# Antibody substitutions at the surface of an outer membrane β-barrel

The target is an outer membrane β-barrel protein from Luteitalea sp. The site consists of several loops and the adjoining strands, where acidic side chains lie among hydrophobic ones. The binder is an antibody Fv, with its heavy and light chains each numbered sequentially. All structures and binding outcomes here are computed predictions, with no experimental measurements behind them.

Target sequence: MRLCFDLLRRVPLPTVAVLLAACTLLPSTAAAQASGIGVRGGVSADSLADQFYFGLHYETPELTERLTFRPNVEIGLGDDLTTAAFNFEFAYYLPIRNLPNFDVYVGGGPSVLNFNPDAEDVDSETEAGVNLLGGVLFDNGFFAELKIGAIDSPRLKFGVGYTWR

Starting design: VH: EVKLEESGGGLVQPGGSMKLSCATSGFKSDNTVMDWVRQSPEKGLEWVAEITVEKLNYATYYAESVKGRFTISRDDSKRRVYLQMNTLRAEDTGIYYCTGSLIWFNRIQYWGQGTLVTVSA VL: DVVMTQTPLSLPVSLGNQASISCRSSQSLFSFGGRNYLHWYLQKPGQSPKLLIYKISNRLSGVPDRFSGSGSGTDFTLKISRVEAEDLGVYFCSQHRDHSVTFGSGTKLEIK

A model of the two together, with the target as the first chain:
């Protein structure tokens, strides 16, 4: 991991993004399969705003069989609005046979959202909500996830990420 | 500095028509939903009509008391919001405010100074 | 539709004293997460209304901390801990849901 960061400092920013993705594909020598720190990013949409988002997460060891807690922070940018989401989500890994290269999971949890518009004399606003999600975790630590947020306006997020173990 | 300035008010007979205009300026984006709110001594503040933004297909909504008689519209290239009022009644008398809300928040952020509409025989 | 009832309609007060304005809705202003879309506006003499407090208790930037809002369900209150001359005017509560707004009848705060 540190070697990848040292190499990435020597290249232009767009290439840094590609190399960071490639470094996230490298196998880790670690660790308990259920816990780790990760990054995530993707797109979000609702009737009110289309955004790109980036985030960080921690996935705990299994709390009980097939269940983890996965707190995360996601920052969304787009449509002259900055969104910060603080998500307190659980993931349940489904016991599906004949899926040797990946796991399917579902989950959800409460969230706190802050909406900060790019407008004069307008205060940001904080809302509570609930997320529901589903995704695919690959053996190498990559995942793809669909998330639906339920506050007053539904918000749809699709993203990918990686968890270091 | 968002500014909203109404014009087009005045005296009109019952059954007549009138078109209000609201000049808008200072918006950083096209994410401001526009409403007309009127004020009279008898009824106080009363919401009249709303027009949304381009991403919501400029959908419009009306209070029951004005539905079928009033039409709200906007022209973002001219930075104007309009209220066409037909079949005016005495109870439509009041000060009409142009107002603005950001689409993400359910509250009126911006108010114009108002234009007086008097419907009297 | 939701009906917003304010009491009192007129509130004479001496400067420096506390003022309390009540707002009651005909239906619960319940939203997901326990949040309500009840707002307070102040209209000073000769001016248009301006937002004062949003979502029951959040003061708009620049509003002094002597203003506070509280309440839940159908019953809501605006308090001014120490009334100043600049606070005089008509206070309106409102309910704002997607694509509709309903206002209270107003409370005129005036010097006793």
């Amino acid at each position: 991991m540190r070697l990848c960061f040292d190499l990435l400092r020597r290249v232009p920013l767009p290439t840094v993004a590609v190399l960071l993705a490639a470094c996230t594909l490298l196998p880790s020598t670690a660790a308990a399969q259920a816990s780790g720190i990760g990054v995530r990013g993707g797109v979000s949409a609702d009737s009110l705003a289309d955004q790109f988002y980036f985030g960080l997460h921690y996935e705990t060891p299994e709390l009980t069989e097939r269940l983890t807690f996965r707190p995360n922070v996601e920052i969304g940018l787009g449509d002259d609005l900055t969104t910060a989401a603080f998500n307190f989500e659980f993931a349940y890994y489904l016991p599906i046979r004949n899926l040797p290269n990946f796991d399917v999971y579902v989950g959800g949890g409460p969230s706190v959202l802050n909406f900060n518009p790019d407008a004069e004399d307008v205060d940001s606003e904080t809302e509570a909500g609930v997320n529901l999600l589903g995704g695919v975790l690959f053996d190498n630590g990559f995942f793809a996830e669909l998330k639906i947020g339920a506050i007053d306006s539904p918000r749809l997020k699709f993203g990918v990420g990686y968890t270091w173990r | 500095e968002v500014k909203l300035e109404e014009s087009g008010g005045g005296l009109v007979q019952p059954g007549g028509s009138m078109k209000l205009s609201c000049a808008t300026s200072g918006f950083k984006s096209d994410n401001t939903v526009m409403d007309w709110v009127r004020q009279s001594p008898e009824k106080g503040l009363e919401w009249v009509a709303e027009i949304t933004v381009e991403k919501l297909n400029y959908a419009t909504y009306y209070a029951e008391s004005v539905k079928g008689r009033f039409t709200i519209s906007r022209d973002d290239s001219k930075r104007r919001v309009y209220l066409q009022m037909n079949t005016l009644r005495a109870e439509d008398t009041g000060i009409y405010y142009c107002t603005g809300s950001l689409i993400w928040f359910n509250r009126i952020q911006y108010w114009g100074q108002g234009t007086l509409v008097t419907v009297s025989a | 539709d939701v009906v917003m009832t304010q009491t009192p309609l007129s509130l004479p007060v001496s400067l420096g004293n506390q003022a309390s304005i009540s707002c009651r809705s005909s239906q619960s202003l319940f939203s997901f997460g326990g949040r309500n879309y009840l707002h307070w506006y102040l209209q000073k003499p000769g001016q248009s209304p301006k937002l004062l407090i949003y979502k029951i208790s959040n003061r708009l930037s620049g509003v002094p901390d002597r203003f506070s809002g509280s309440g839940s369900g159908t019953d809501f209150t605006l308090k001014i801990s120490r009334v100043e001359a600049e606070d005089l005017g008509v206070y309106f509560c409102s309910q704002h849901r997607d694509h509709s707004v309903t206002f209270g009848s107003g409370t005129k705060l005036e010097i006793k």

Each step alters the working design, the best found so far. Antibody residues are marked heavy or light, and all others belong to the target.

## The edges of the site

Step 1 makes light Leu60His in CDR-L2, where the leucine only grazes Asp123. The substitution is predicted to be tolerated, with no clear gain, and is not kept. The histidine forms a hydrogen bond to Asp123, and light Tyr54 also comes to rest against that residue. An exposed hydrogen bond may do little more than replace one with water.

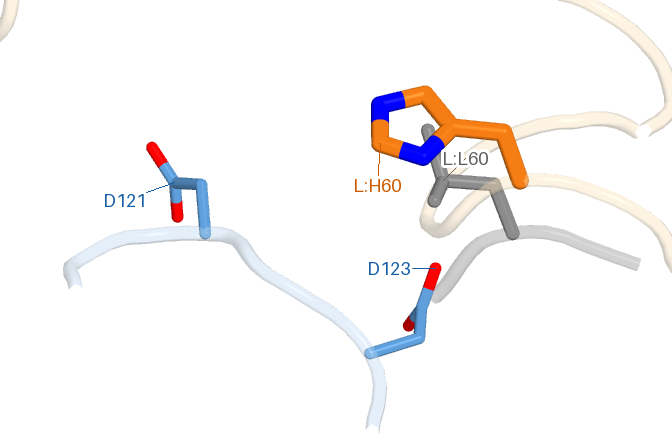
Light Leu60His near target Asp121 and Asp123, with the old side chain gray, the new one orange and target residues blue. Each close-up shows one of several predicted models, with close polar atoms joined by dashes; the description keeps to bonds found in a majority of the models.

Step 2 combines heavy Lys28Arg + heavy Leu56Ile + light Leu60Ile. Heavy Lys28 in CDR-H1 brushes Asp118, heavy Leu56 in CDR-H2 lies against Ser47, and light Leu60 skims Asp123. Predicted binding is reduced, so the starting design stays. The variant cannot be placed reliably on the target, which leaves the cause unknown. Even substitutions that preserve charge or hydrophobicity change shape, and together they can be costly.

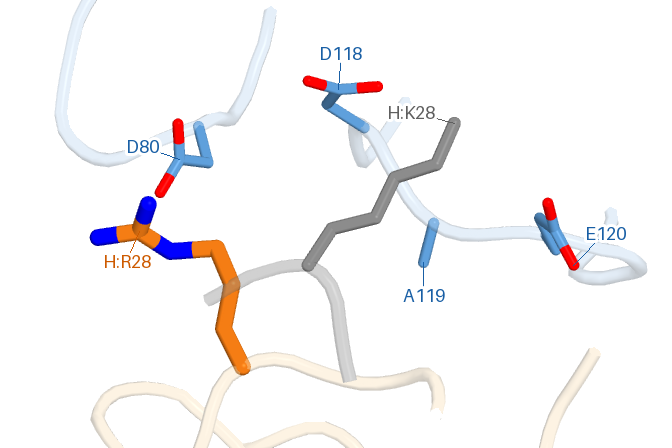
Heavy Lys28Arg, laid onto the working design's pose, with target Asp80, Asp118, Ala119 and Glu120.

## The charged contacts and their neighbors

In step 3, heavy Arg107Lys alters a CDR-H3 residue that forms a salt bridge with Glu125. This is predicted to improve binding, and the variant becomes the working design. Lysine keeps the salt bridge, while light Arg35 gains contact with Leu48. The compact ammonium group may fit beside Glu125 more easily than a broad guanidinium group, although the contacts do not establish this.

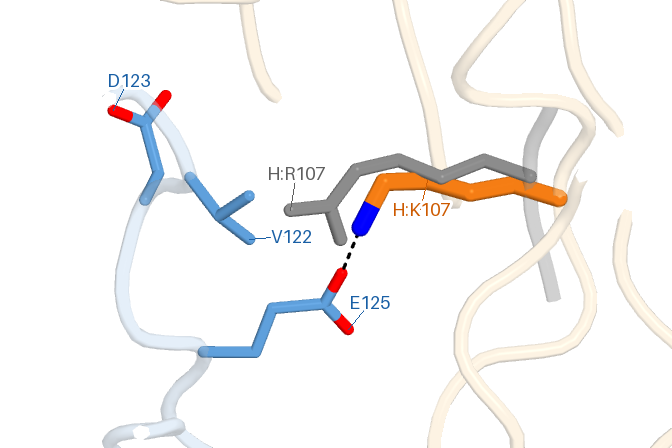
Heavy Arg107Lys with target Val122, Asp123 and Glu125.

Step 4 applies the same exchange to CDR-L1 with light Arg35Lys, where the arginine rests against Leu48 and Asp152. Predicted binding is unchanged, and the arginine stays. The lysine makes a salt bridge with Asp152, and heavy Ile103, heavy Trp104 and light Phe32 gain contacts, but light Tyr37 loses its hydrogen bond to Asp152. The gains and losses may roughly cancel.

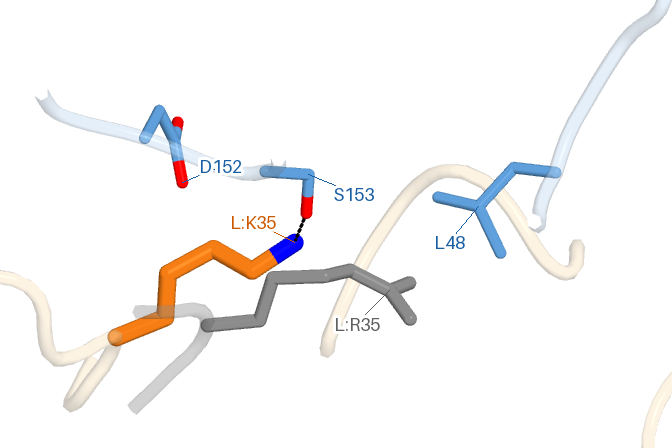
Light Arg35Lys with target Leu48, Asp152 and Ser153.

Step 5 introduces heavy Lys55Tyr + heavy Phe105Leu + heavy Lys107Leu. Heavy Lys55 in CDR-H2 touches Leu48 and pairs with Asp50 and Asp79. In CDR-H3, heavy Phe105 lies against Phe115, Pro117 and Glu125, and heavy Lys107 pairs with Glu125. The variant is predicted to bind far more weakly and is dropped. No dependable pose emerges. Removing positive charge opposite acidic residues while shrinking a central hydrophobic side chain is a plausible cause, but the individual effects cannot be separated.

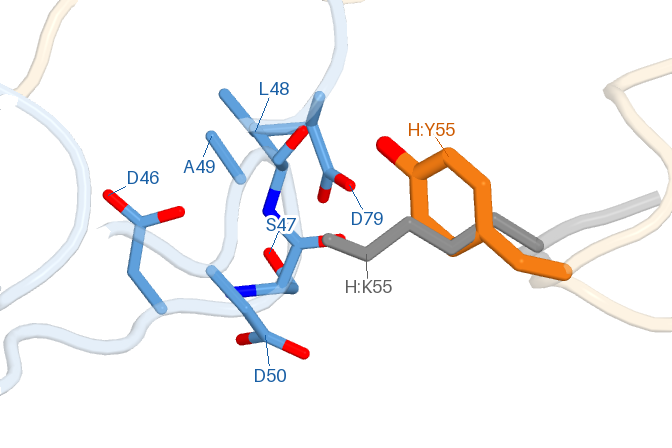
Heavy Lys55Tyr, laid onto the working design's pose, with target Ser47, Leu48, Asp50 and Asp79.

Step 6 turns to light Lys55Arg in CDR-L2, where the lysine bridges Glu125 and Glu127. The substitution is predicted to be neutral and is not adopted. Arginine pairs with Glu125 and lies along it, but gives up Glu127. Elsewhere, light Gly33 gains a backbone hydrogen bond with Ala128, heavy Ile103 and light Phe32 add hydrophobic contacts, and light Arg35 leaves Leu48. Either basic residue appears to suit these strand glutamates.

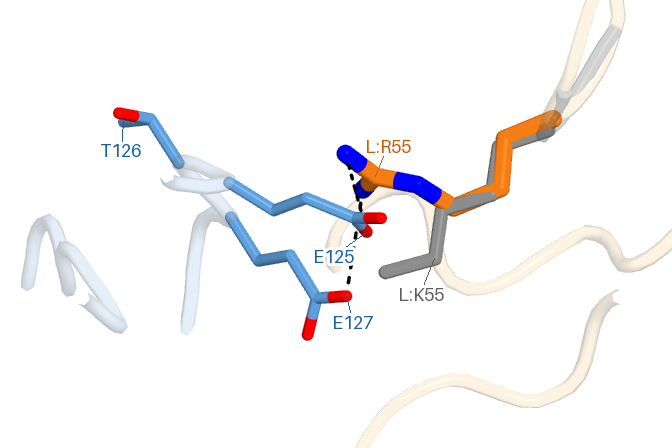
Light Lys55Arg with target Glu125, Thr126 and Glu127.

Next door, step 7 makes light Tyr54Ile at a framework position whose ring rests on Glu125. Predicted binding is about the same, so the tyrosine remains. Isoleucine maintains the contact, light Ser61 gains a hydrogen bond to Asp123, and light Arg35 loses touch with Leu48. Neither the ring nor its hydroxyl seems essential here.

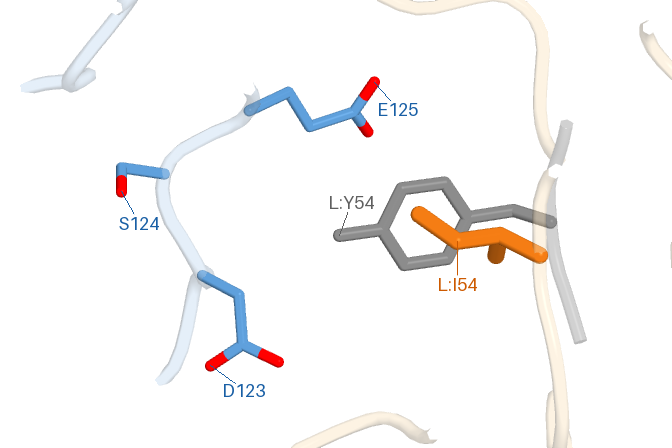
Light Tyr54Ile with target Asp123, Ser124 and Glu125.

## The Glu120 loop and the periphery

Step 8 pairs heavy Thr32Ile + heavy Tyr110Asn. The CDR-H1 threonine has no persistent target contact, and the CDR-H3 tyrosine just reaches Val122. The pair is predicted to be advantageous, and both substitutions enter the working design.

The isoleucine lightly touches Glu120, while the asparagine makes no lasting contact. More changes nearby: heavy Lys28 settles against Ala119, and the backbones of heavy Lys28 and heavy Ser29 form hydrogen bonds to Glu120. Heavy Lys28 gives up a salt bridge with Asp80, but heavy Asp30 also escapes the like charge of that residue. Light Arg35 loses its Leu48 contact. A better seating of CDR-H1 may explain the gain, which cannot be assigned to either substitution alone.

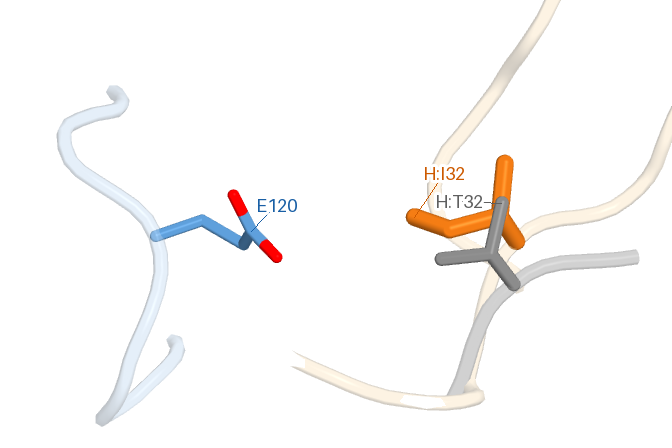
Heavy Thr32Ile with target Glu120.

Step 9 reverses a charge in CDR-H2 with heavy Glu54Lys, at a position with no stable target contact. Predicted binding is unchanged, and the glutamate is retained. The lysine also fails to engage the target. Added positive charge apparently offers little without an acidic partner in reach.

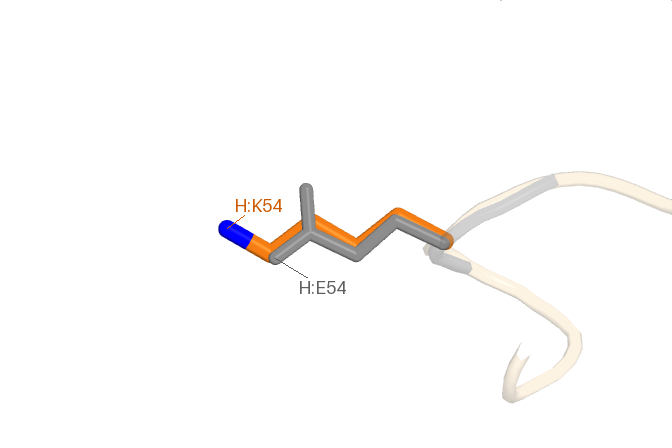
Heavy Glu54Lys, with no target residue close enough to be drawn.

In step 10, heavy Gln109His replaces a CDR-H3 glutamine that makes glancing contact with Val122. The substitution is predicted to be tolerated, leaving the working design as it is. The histidine ring lies more fully against Val122, but light Arg35 loses a salt bridge with Asp152, perhaps offsetting the closer fit.

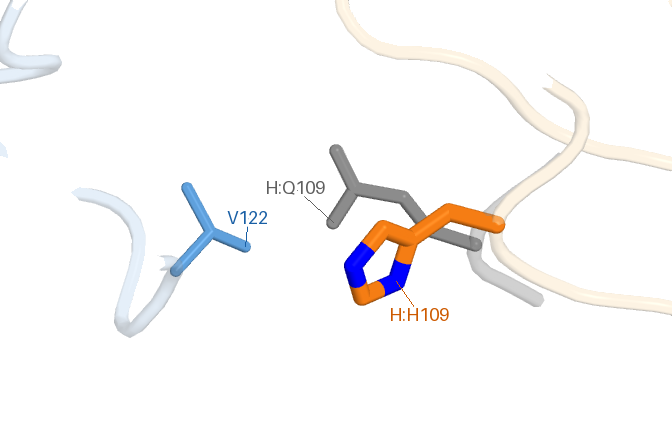
Heavy Gln109His with target Val122.

Step 11 brings together heavy Ile32Gln + heavy Leu102Phe + light Asn36Asp. Heavy Ile32 grazes Glu120, heavy Leu102 in CDR-H3 nestles against Pro117, Glu120 and Val122, and light Asn36 in CDR-L1 has no regular partner on the target. The combination is predicted to impair binding and is discarded.

The glutamine makes no steady contact, the phenylalanine meets Ala119 and Val122 but misses Pro117 and Glu120, and the aspartate brushes Arg9. Heavy Lys28 returns from Ala119 to Asp80, and the CDR-H1 backbone bonds to Glu120 disappear, although heavy Lys55 gains a hydrogen bond to the Asp46 backbone. Undoing the arrangement from step 8 probably contributes, but no single substitution can be blamed.

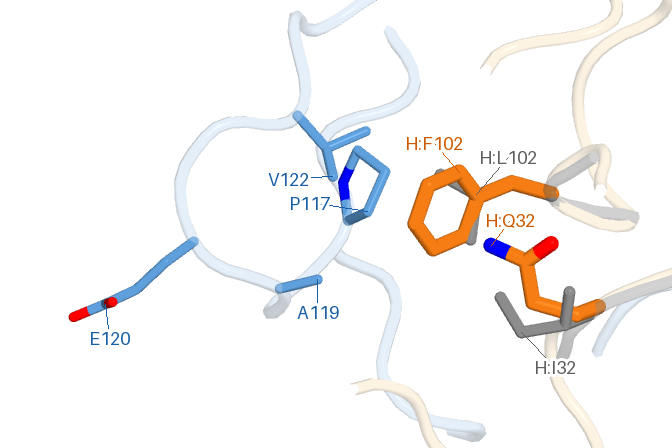
Heavy Leu102Phe and heavy Ile32Gln with target Pro117, Ala119, Glu120 and Val122.

## The stretch from Val122 to Glu125

Step 12 revisits the framework tyrosine lying on Glu125 with light Tyr54Trp. This is predicted to be severely damaging, and the tyrosine is kept. Tryptophan hardly reaches Glu125, and across the interface heavy Lys28 and heavy Ser29 lose their hydrogen bonds to Glu120. Since the smaller isoleucine is tolerated in step 7, the likely problem is bulk: the indole may shift how the whole Fv sits.

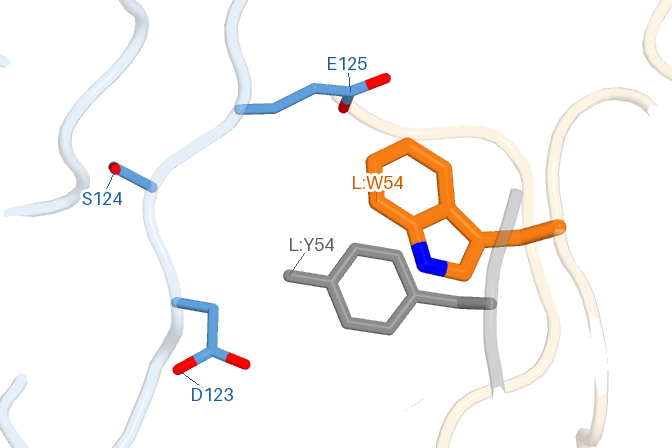
Light Tyr54Trp with target Asp123, Ser124 and Glu125.

Step 13 makes heavy Phe105Asp + light Asn36Gln. The phenylalanine contacts Phe115, Pro117 and Glu125, whereas the asparagine has no consistent contact. Predicted binding is greatly reduced, and the pair is rejected. The complex has no trustworthy pose to inspect. Aspartate would remove hydrophobic surface and put negative charge near Glu125, making it the likelier cause, though neither substitution is tested alone.

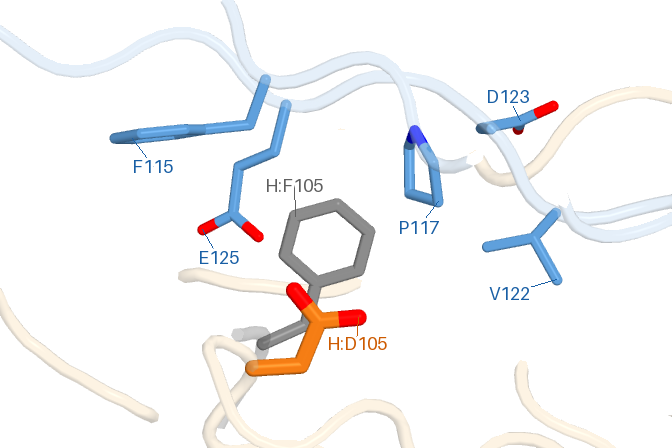
Heavy Phe105Asp, laid out with target Phe115, Pro117, Val122, Asp123 and Glu125.

Step 14 combines heavy Ser101Arg + heavy Gln109His + light Leu60His. Heavy Ser101 in CDR-H3 has no sustained target contact, while heavy Gln109 and light Leu60 skim Val122 and Asp123, respectively. The variant is predicted to bind more tightly and becomes the working design.

The arginine makes no steady contact, heavy His109 rests on Val122, and light His60 only grazes Asp123. Heavy Ile32 closes on Glu120, heavy Phe105 adds Val122, and heavy Lys55 forms a hydrogen bond to the Leu48 backbone. Hydrogen bonds from heavy Asn31 to Asp80 and from light Arg35 to the Ala128 backbone are lost. Each histidine is neutral alone in an earlier step, so the gain may come from an indirect effect of the arginine or from the combination.

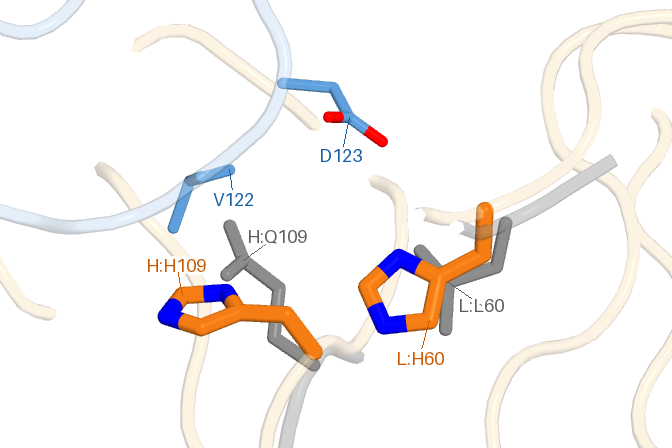
Heavy Gln109His and light Leu60His with target Val122 and Asp123.

## The whole interface

The best design overall comes from step 14 and carries heavy Thr32Ile + heavy Ser101Arg + heavy Arg107Lys + heavy Gln109His + heavy Tyr110Asn + light Leu60His. It is predicted to bind far more tightly than the starting design, and its interface is modelled with confidence.

Final design: VH: EVKLEESGGGLVQPGGSMKLSCATSGFKSDNIVMDWVRQSPEKGLEWVAEITVEKLNYATYYAESVKGRFTISRDDSKRRVYLQMNTLRAEDTGIYYCTGRLIWFNKIHNWGQGTLVTVSA VL: DVVMTQTPLSLPVSLGNQASISCRSSQSLFSFGGRNYLHWYLQKPGQSPKLLIYKISNRHSGVPDRFSGSGSGTDFTLKISRVEAEDLGVYFCSQHRDHSVTFGSGTKLEIK

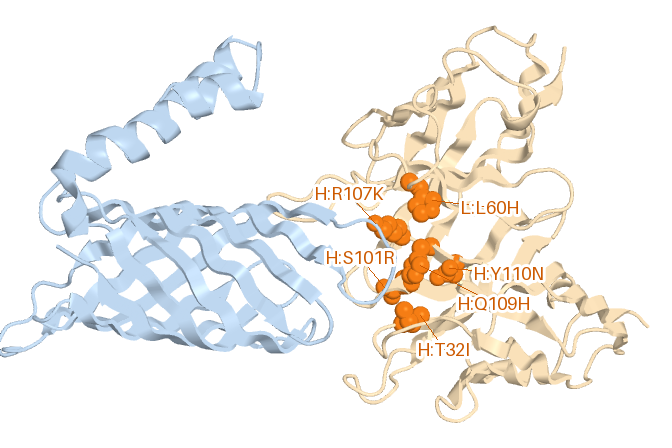
The whole final complex, with the target pale blue, the binder pale orange and side chains that differ from the start as orange spheres.

The predictions favor a hydrophobic CDR-H3 center, with heavy Leu102, Trp104 and Phe105 covering target Leu48, Leu81, Phe115, Pro117 and Val122. Around it they favor positive charges with definite partners: heavy Lys55 at Asp79, heavy Lys107 at Glu125, and lysine or arginine at light 55 beside the strand glutamates. Only at heavy 107 does lysine clearly outperform arginine.

The preferred designs also hold Glu120 through the CDR-H1 backbone, with isoleucine at heavy 32 and a small polar residue at heavy 110. Tyrosine or isoleucine suits light 54, whereas tryptophan should be avoided. On the weaker evidence of combined substitutions, the predictions also disfavor making heavy 105 smaller or acidic, enlarging heavy 102, and removing the heavy-chain lysines that meet the target's carboxylates.